# A nanobody against a DUF4160 domain-containing protein

The target was a DUF4160 domain-containing protein from Negativicutes, and the starting binder was a 126-residue nanobody.

Target sequence: MLYKLLGYTIYFWSGDAGEPVHVHVCQGRPTENATKIWVGERVILEHNKSKIPDADLLKILRFVSQNKKRIIEQWNKHFGI

Starting design: DVQLVESGGGLVQAGGSLRVSCAASGRTFTLVSMGWFRQAPGKEREFVAAISIFDGSTYYADSVKGRFTISRDSAKNTVYLQMNSLKPEDTAVYYCAATNAFDDDPLKGADDYNYWGQGTQVTVSS

Computed backbone of the complex, before any changes:
């Protein structure tokens, strides 16, 4: 788990190795349908399969954008890159 | 994966009004912003207006501020550009654009948008 925001959990998996940097967002426990957001120079919504309401999703996207450098650093530390 | 189709262009006299529309289809659930650009003959494509999908915030180029209004029908994934007090210098091909890239700042650069329509001609006669 990287962050908690508005009752959502923002995280990445150990199994995400080899992919571009991204986070999953879910309410409660991690699921395969968790919302996915790519994190790089731009923050890109890949999908919202967990159907997070627009108001919450905007706040989450803003938070991820504001913390993107920290998220990338945590990813790089975790995967040794 | 996202298709954008513009409509509503045409010929209008200076001082007149025109509304252009852009319908989005495909993977529209990933979009965070939609907007309009325009390109006059011999000029670069320029930003006109944009709207945020999530909160409806709107942004305008200075040259159109107060004359143009962007709006969205959220049920239909359609954005509109209402163009009032048209001038001959507004003559251009108007392009709908969309992006799934989020940014804190308004997305006003053409490079920020990754989906584009075919364009619709707007001609303003004097």
């Amino acid at each position: 788990m990287l962050y908690k925001l508005l009752g959502y959990t923002i995280y990445f998996w150990s199994g995400d190795a080899g992919e571009p940097v991204h986070v999953h967002v879910c309410q409660g426990r991690p699921t395969e349908n968790a919302t996915k957001i790519w994190v790089g120079e731009r923050v890109i919504l890949e999908h919202n399969k967990s159907k997070i309401p627009d108001a919450d999703l905007l706040k989450i996207l803003r938070f991820v954008s504001q913390n993107k450098k920290r998220i990338i650093e945590q990813w790089n530390k975790h995967f040794g890159i | 994966d996202v298709q954008l189709v513009e409509s509503g262009g045409g010929l209008v006299q200076a001082g007149g009004s025109l509304r252009v529309s852009c319908a989005a289809s495909g993977r529209t659930f990933t979009l965070v912003s939609m907007g309009w650009f325009r390109q006059a003959p011999g000029k670069e494509r320029e930003f006109v207006a944009a709207i945020s999908i999530f909160d409806g915030s709107t942004y305008y180029a200075d040259s159109v501020k107060g004359r143009f209004t962007i709006s969205r029908d959220s049920a239909k994934n359609t954005v509109y550009l209402q163009m009032n007090s048209l001038k001959p210098e507004d003559t251009a091909v108007y392009y709908c654009a969309a992006t799934n890239a989020f940014d804190d700042d308004p997305l006003k650069g053409a490079d920020d948008y990754n989906y584009w329509g075919q364009g619709t001609q707007v001609t303003v006669s004097s």

Residues are numbered sequentially along each chain, not by an antibody scheme. All structures and binding effects described here were computed rather than measured.

The nanobody sat across a strand and a helix of the target. In CDR3, N100 and F102 made backbone hydrogen bonds with target strand residues L45 and V43, and the F102 ring reached helix residues L58, L61, R62 and S65. Binder D103 and D112 formed salt bridges with target R42. CDR2 laid F54 and D55 against the helix, while in CDR1, R27 paired with target E46 and F29 leaned on target H47. Each trial made one or two swaps in the incumbent, the best design up to that point.

## Trial 1: D104F

Swapped into the starting design, D104F impaired predicted binding. The CDR3 aspartate had only grazed target R62, S65 and Q66, a polar patch that may suit an acid better than an aromatic ring. The variant could not be placed reliably, so that reading remained tentative.

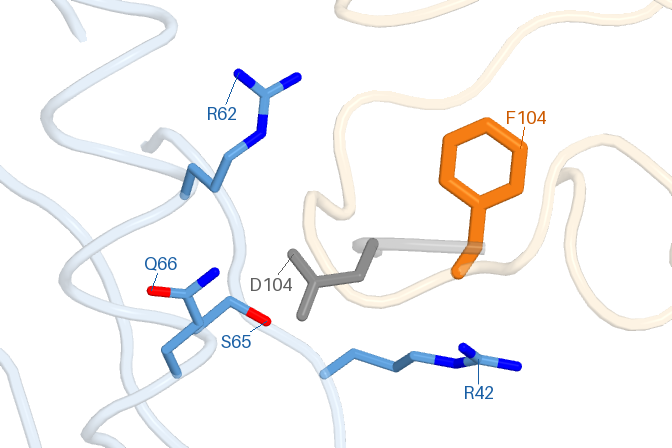
D104F laid onto the earlier pose near target R42, R62, S65 and Q66, with the old side chain gray, the new one orange and target residues blue. In every panel, a dashed line is a polar contact in that particular model; the discussion ignores those that don't recur across predictions.

## Trial 2: N100Q/A101I

By the calculation, N100Q/A101I appeared to boost binding greatly. Binder Q100 gave up the asparagine's contact with target I44, but kept the backbone pairing with target L45 and added a second hydrogen bond to that backbone, plausibly through its longer reach. Binder I101 covered target I44 as well as R42. Elsewhere, binder V32 met target L45, and binder R27 lost its salt bridge to E46. The swaps shared the credit, and both entered the incumbent.

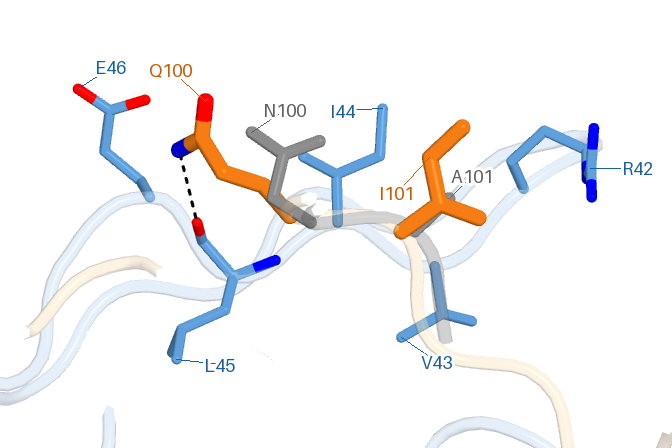
N100Q/A101I beside target R42, V43, I44, L45 and E46.

## Trial 3: D55Y

Carrying D55Y, the binder was predicted to attach far less firmly. The CDR2 tyrosine rested on target L58, as the aspartate had, and added a hydrogen bond to target R62. These contacts did not explain the loss, though removing an acid near an arginine may have contributed.

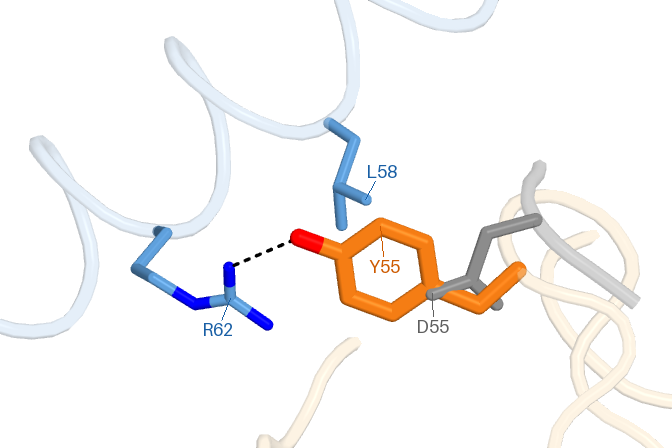
D55Y with target L58 and R62.

## Trial 4: F54L

The next swap was F54L, and the result was a tighter predicted binder than the incumbent. The CDR2 phenylalanine had lain against target D54, L57, L58 and L61, and leucine retained all but L61. The smaller, more flexible side chain perhaps settled more easily among the helix leucines. It was carried forward.

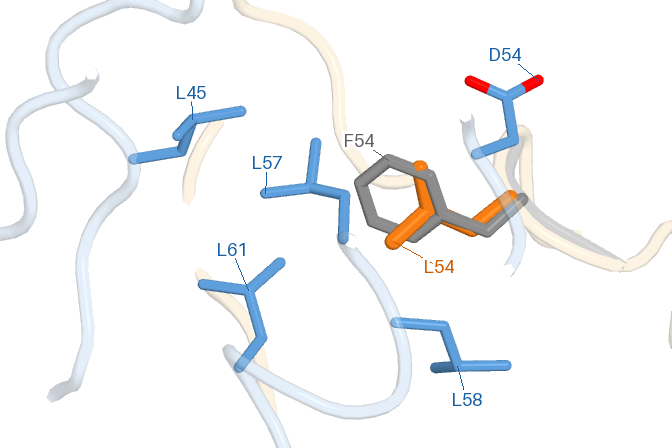
F54L among target L45, D54, L57, L58 and L61.

## Trial 5: T30S

With the incumbent as the baseline, T30S sharply lowered predicted affinity. The CDR1 threonine had rested against target H47, whereas serine hydrogen-bonded to target D54 in a shifted pose. Binder L31 moved onto the helix, while binder F29, V32 and L54 lost their respective contacts with target H47, L45 and D54. In this loop, the threonine methyl may have helped hold the original seating.

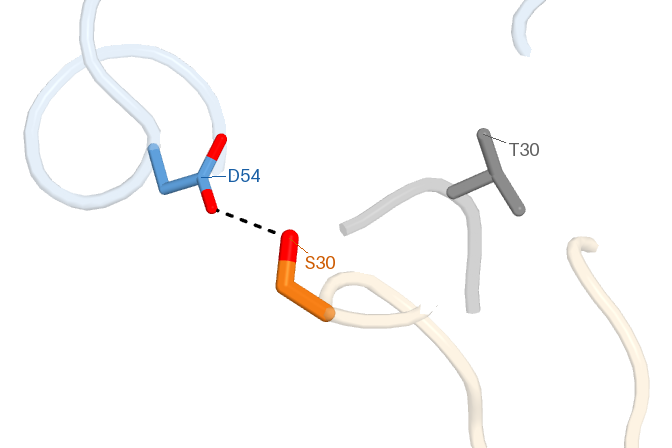
T30S near target D54, with the old binder laid onto the new pose.

## Trial 6: I53K/F102M

Introduced into the incumbent, I53K/F102M weakened modelled binding. Binder residue 53 only brushed target D54 in either form. Binder M102 kept the backbone bond to target V43 and most helix contacts, but missed S65. Binder D104 lost a salt bridge it had by then formed with target R62, while binder D103 regained one with R42. Poorer filling by methionine was a plausible cause, though the lysine could not be excluded.

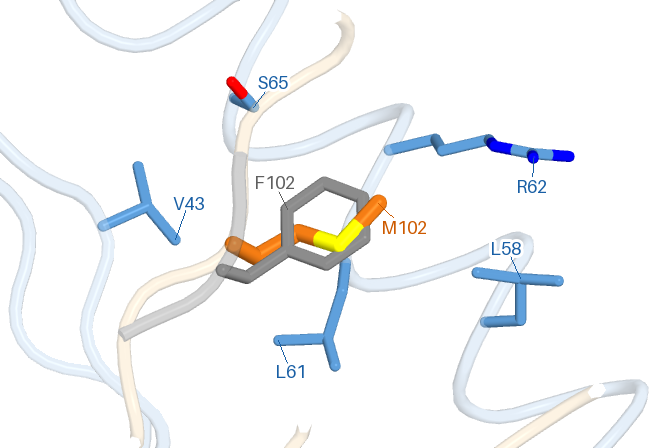
F102M against target V43, L58, L61, R62 and S65.

## Trial 7: F29Y

In the prediction, F29Y appeared neutral. The CDR1 phenylalanine had leaned on target H47, while tyrosine merely skimmed target L45, H47, N48 and K49. The ring contact therefore seemed to be worth little. The incumbent kept F29.

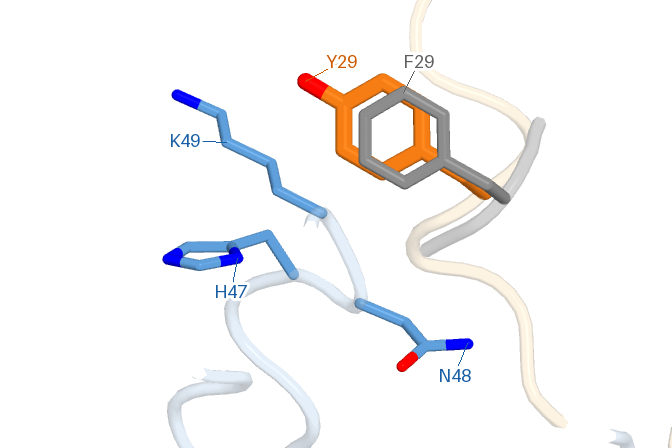
F29Y near target H47, N48 and K49.

## Trial 8: L54I/L107V

With L54I/L107V, the binder was expected to hold the target much less firmly. Binder I54 still met target D54 and L58 but missed L57, possibly because isoleucine branches closer to the backbone. Binder residue 107 remained at the fringe of target R42, and a salt bridge from binder D103 to R42 did not compensate. Suspicion fell on position 54, although neither swap was tested alone.

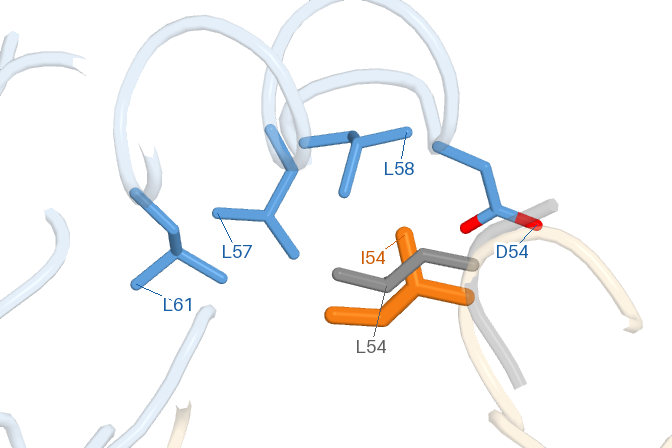
L54I beside target D54, L57, L58 and L61.

## Trial 9: L54S/D103N

The pair under evaluation was L54S/D103N, and it gave a far looser predicted binder. No dependable pose emerged. Serine at binder position 54 offered little nonpolar surface for target L57 and L58, and D103N removed a charge at the edge of target R42. Either change could have mattered.

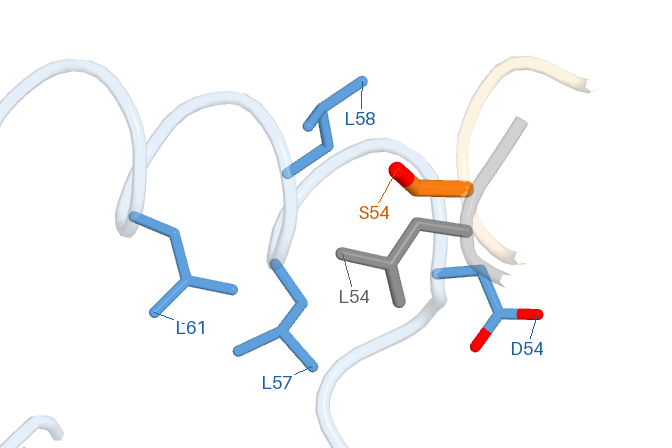
L54S with target D54, L57, L58 and L61.

## Trial 10: R27K/L54K

Relative to the incumbent, R27K/L54K greatly reduced computed affinity. Binder R27 had hydrogen-bonded to the backbone of target E46, but K27 found no lasting partner. Binder K54 formed a salt bridge with target D54 and stayed against L58, yet lost L57. A charge beside the helix leucines may have cost more than the ion pair returned, though the two swaps were not separated.

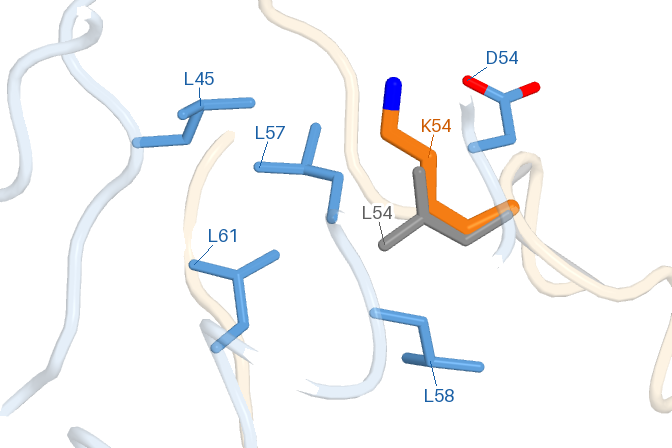
L54K among target L45, D54, L57, L58 and L61.

## Trial 11: L54H/D103V

Placed in the incumbent, L54H/D103V severely impaired predicted binding. Histidine put a polar ring where binder L54 had met the target's helix leucines, and valine removed the binder's acid near target R42. The pose was too uncertain to show new contacts or apportion the loss.

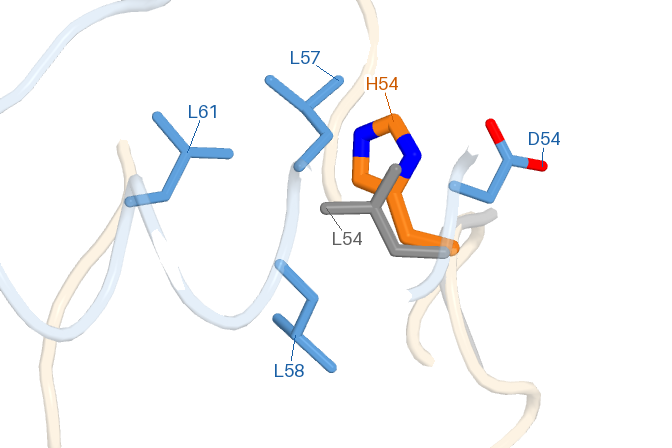
L54H near target D54, L57, L58 and L61.

## Trial 12: R27S/D112E

As modelled, R27S/D112E appeared to leave binding about the same. Binder S27 lacked the arginine's hydrogen bond to target E46, and binder F29 slipped off target H47. In CDR3, E112 preserved the salt bridge with target R42. The result suggested that the binder's arginine was dispensable and that either acid could serve at 112. Neither swap was kept.

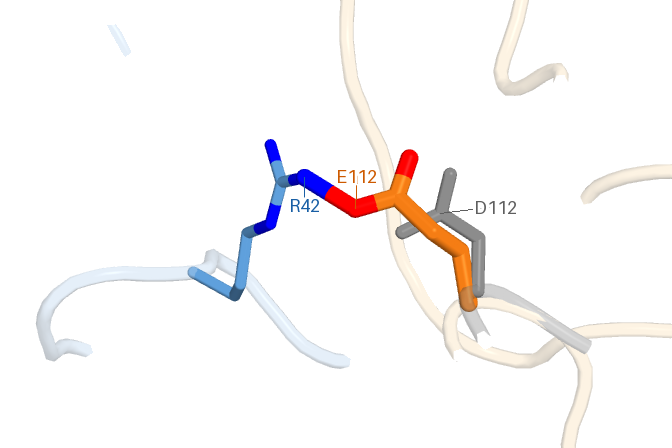
D112E with target R42.

## Trial 13: T30S/Q100N

Bearing T30S/Q100N, the binder was predicted to grip far less firmly. The pose shifted much as with T30S alone: binder S30 left target H47 for D54, and binder L31 moved onto the helix. Binder N100 only grazed the strand, lacking both of the glutamine's hydrogen bonds to target L45. Since T30S had already been costly by itself, the asparagine's share was unclear.

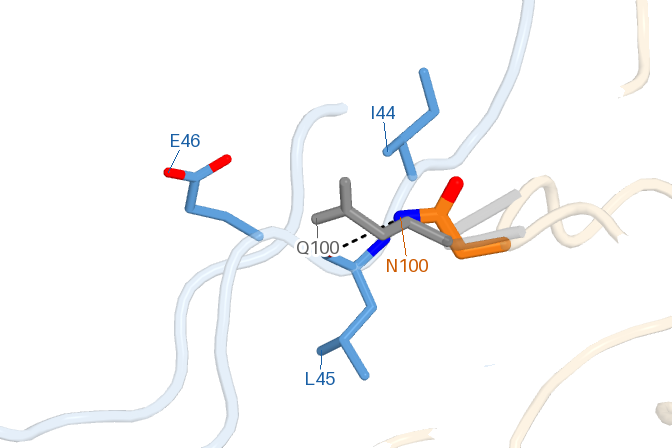
Q100N beside target I44, L45 and E46.

## Trial 14: I101D/F102I

This trial examined I101D/F102I, which yielded a much weaker predicted binder. Binder I101 had lain along target R42, and binder F102 had linked the target's strand and helix. The variant had no trustworthy pose. An acid near nonpolar target I44, or the loss of the broad ring, might have unseated CDR3.

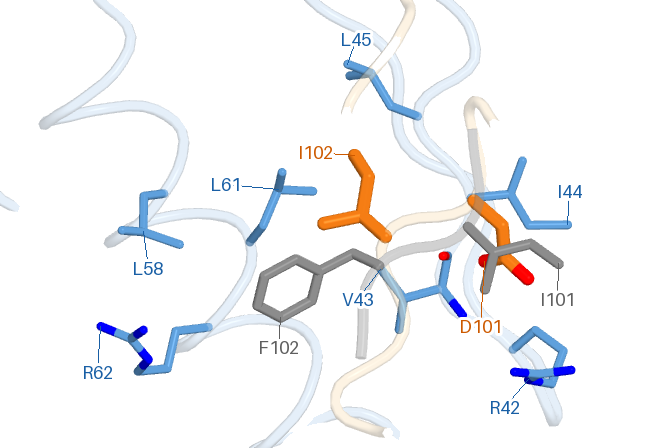
I101D/F102I laid onto the earlier pose, with target R42, V43, I44, L45, L58, L61 and R62.

## Trial 15: Q100I

Taking the incumbent as reference, Q100I lowered predicted affinity steeply. Binder I100 kept the backbone pairing with target L45 and gained contact with I44, but its side chain could not supply the second hydrogen bond. Binder V32 also lost target L45. This single swap showed that glutamine mattered, probably because its amide satisfied the exposed strand backbone.

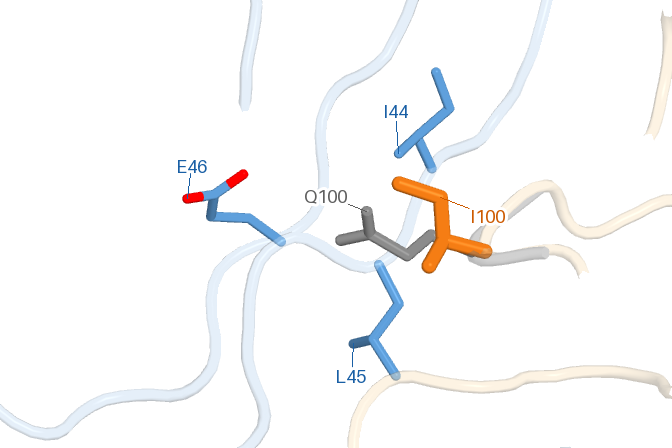
Q100I against target I44, L45 and E46.

## Trial 16: F29D/T30S

Swapped into the incumbent, F29D/T30S strengthened predicted binding. Binder D29 traded the ring contact with target H47 for hydrogen bonds to the backbone of target N48 and K49, and nestled against N48. A carboxylate suits the amide hydrogens of such a loop. Binder S30 gave up the threonine's close contact with H47 and only skimmed target L45, E46 and H47.

T30S alone had displaced the binder, so the aspartate presumably secured CDR1 in another way. F29D was not tried alone, leaving open whether serine helped or was merely tolerated. Both were carried forward.

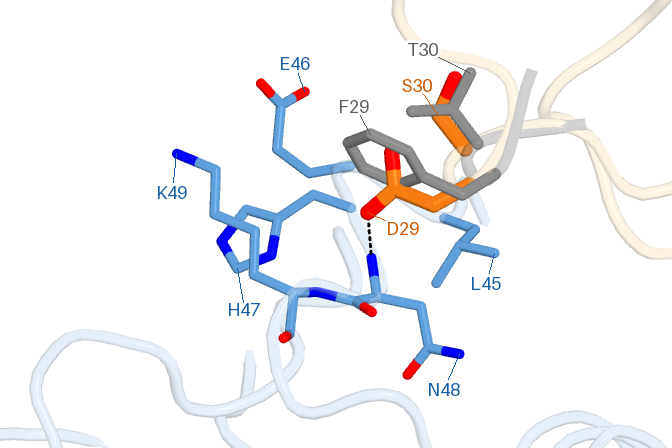
F29D/T30S alongside target L45, E46, H47, N48 and K49.

## Trial 17: F102R/D112N

According to the calculation, F102R/D112N appeared to compromise binding heavily. Binder R102 stayed bonded to target V43 and touched L61, but lost L58 and S65 and brought a positive charge close to target R62. Binder N112 reduced the salt bridge with target R42 to a hydrogen bond. Binder D103 picked up R42, while binder D104 lost R62. Both swaps made the binder more positive opposite arginines, and both may have hurt.

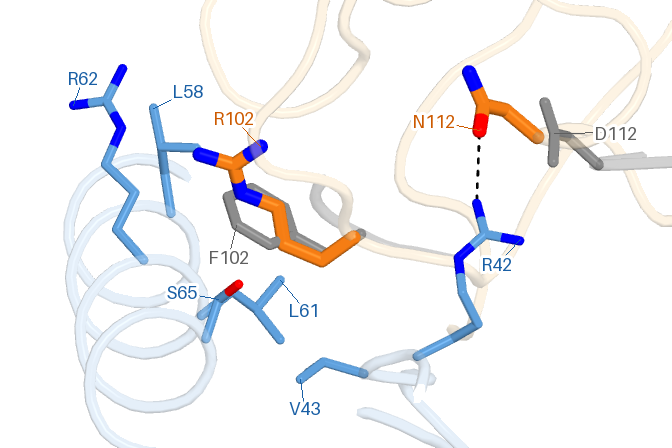
F102R/D112N with target R42, V43, L58, L61, R62 and S65.

## Trial 18: I101F

Carrying I101F, the binder was expected to attach about as firmly as before. Binder I101 had by then touched mainly target R42, and the ring covered I44 too. Neighbouring residues also gained contacts, including a backbone hydrogen bond from binder D111 to target R42. The extra contact brought no clear predicted benefit, and I101 stayed.

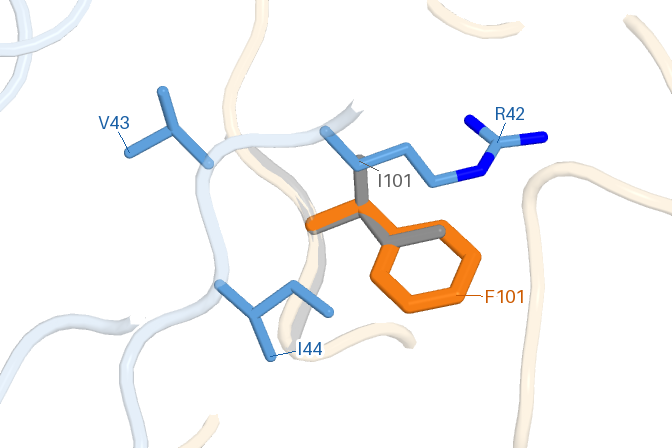
I101F over target R42, V43 and I44.

## Trial 19: V32I

The swap evaluated was V32I, and the variant was about as tight a predicted binder as the incumbent. Both CDR1 side chains rested against target L45, and binder F102 gained contact with target V43. The site apparently had room for another carbon without rewarding it, and V32 was retained.

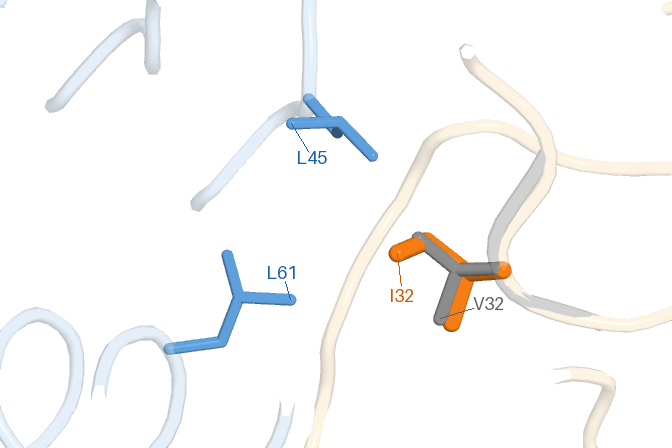
V32I near target L45 and L61.

## The resulting design

The best design was the one from trial 16, carrying F29D/T30S/F54L/N100Q/A101I. Its predicted binding was far stronger than that of the start, and its interface was modelled with confidence.

Final design: DVQLVESGGGLVQAGGSLRVSCAASGRTDSLVSMGWFRQAPGKEREFVAAISILDGSTYYADSVKGRFTISRDSAKNTVYLQMNSLKPEDTAVYYCAATQIFDDDPLKGADDYNYWGQGTQVTVSS

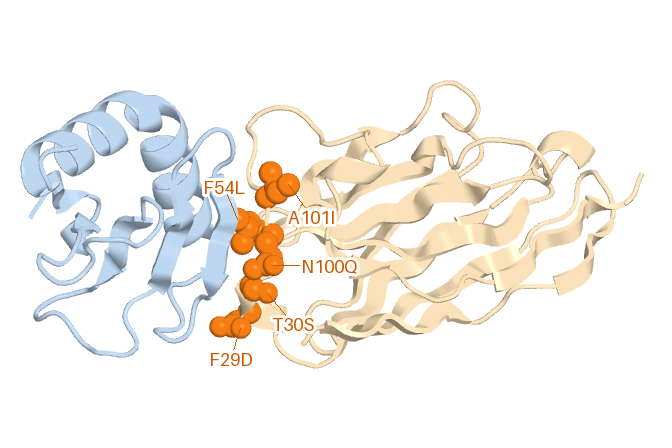
The final complex, with the target pale blue, the binder pale orange and the side chains that differ from the start as orange spheres.

## What the target wants from a binder

The predictions favored a CDR3 paired with the target's strand at V43 and L45. Binder position 100 did best with glutamine, whose amide could reach the L45 backbone. Position 101 accepted isoleucine or phenylalanine over target R42, and 102 was best left as a phenylalanine spanning target L58, L61, R62 and S65.

On the helix, the predictions favored leucine at binder position 54 over phenylalanine. Every other replacement there fared badly, though always alongside a second swap. In CDR1, they favored aspartate at 29, paired with serine at 30, to engage the backbone of target N48 and K49, and valine or isoleucine at 32 against target L45.

Around target R42 and R62, the predictions favored keeping the binder's acids at 55, 104 and 112. They argued against aromatic rings at 55 or 104, serine at 30 without the neighbouring aspartate and, less directly, polar residues at 54 or a positive charge at 102. Added contacts alone did not ensure tighter predicted binding.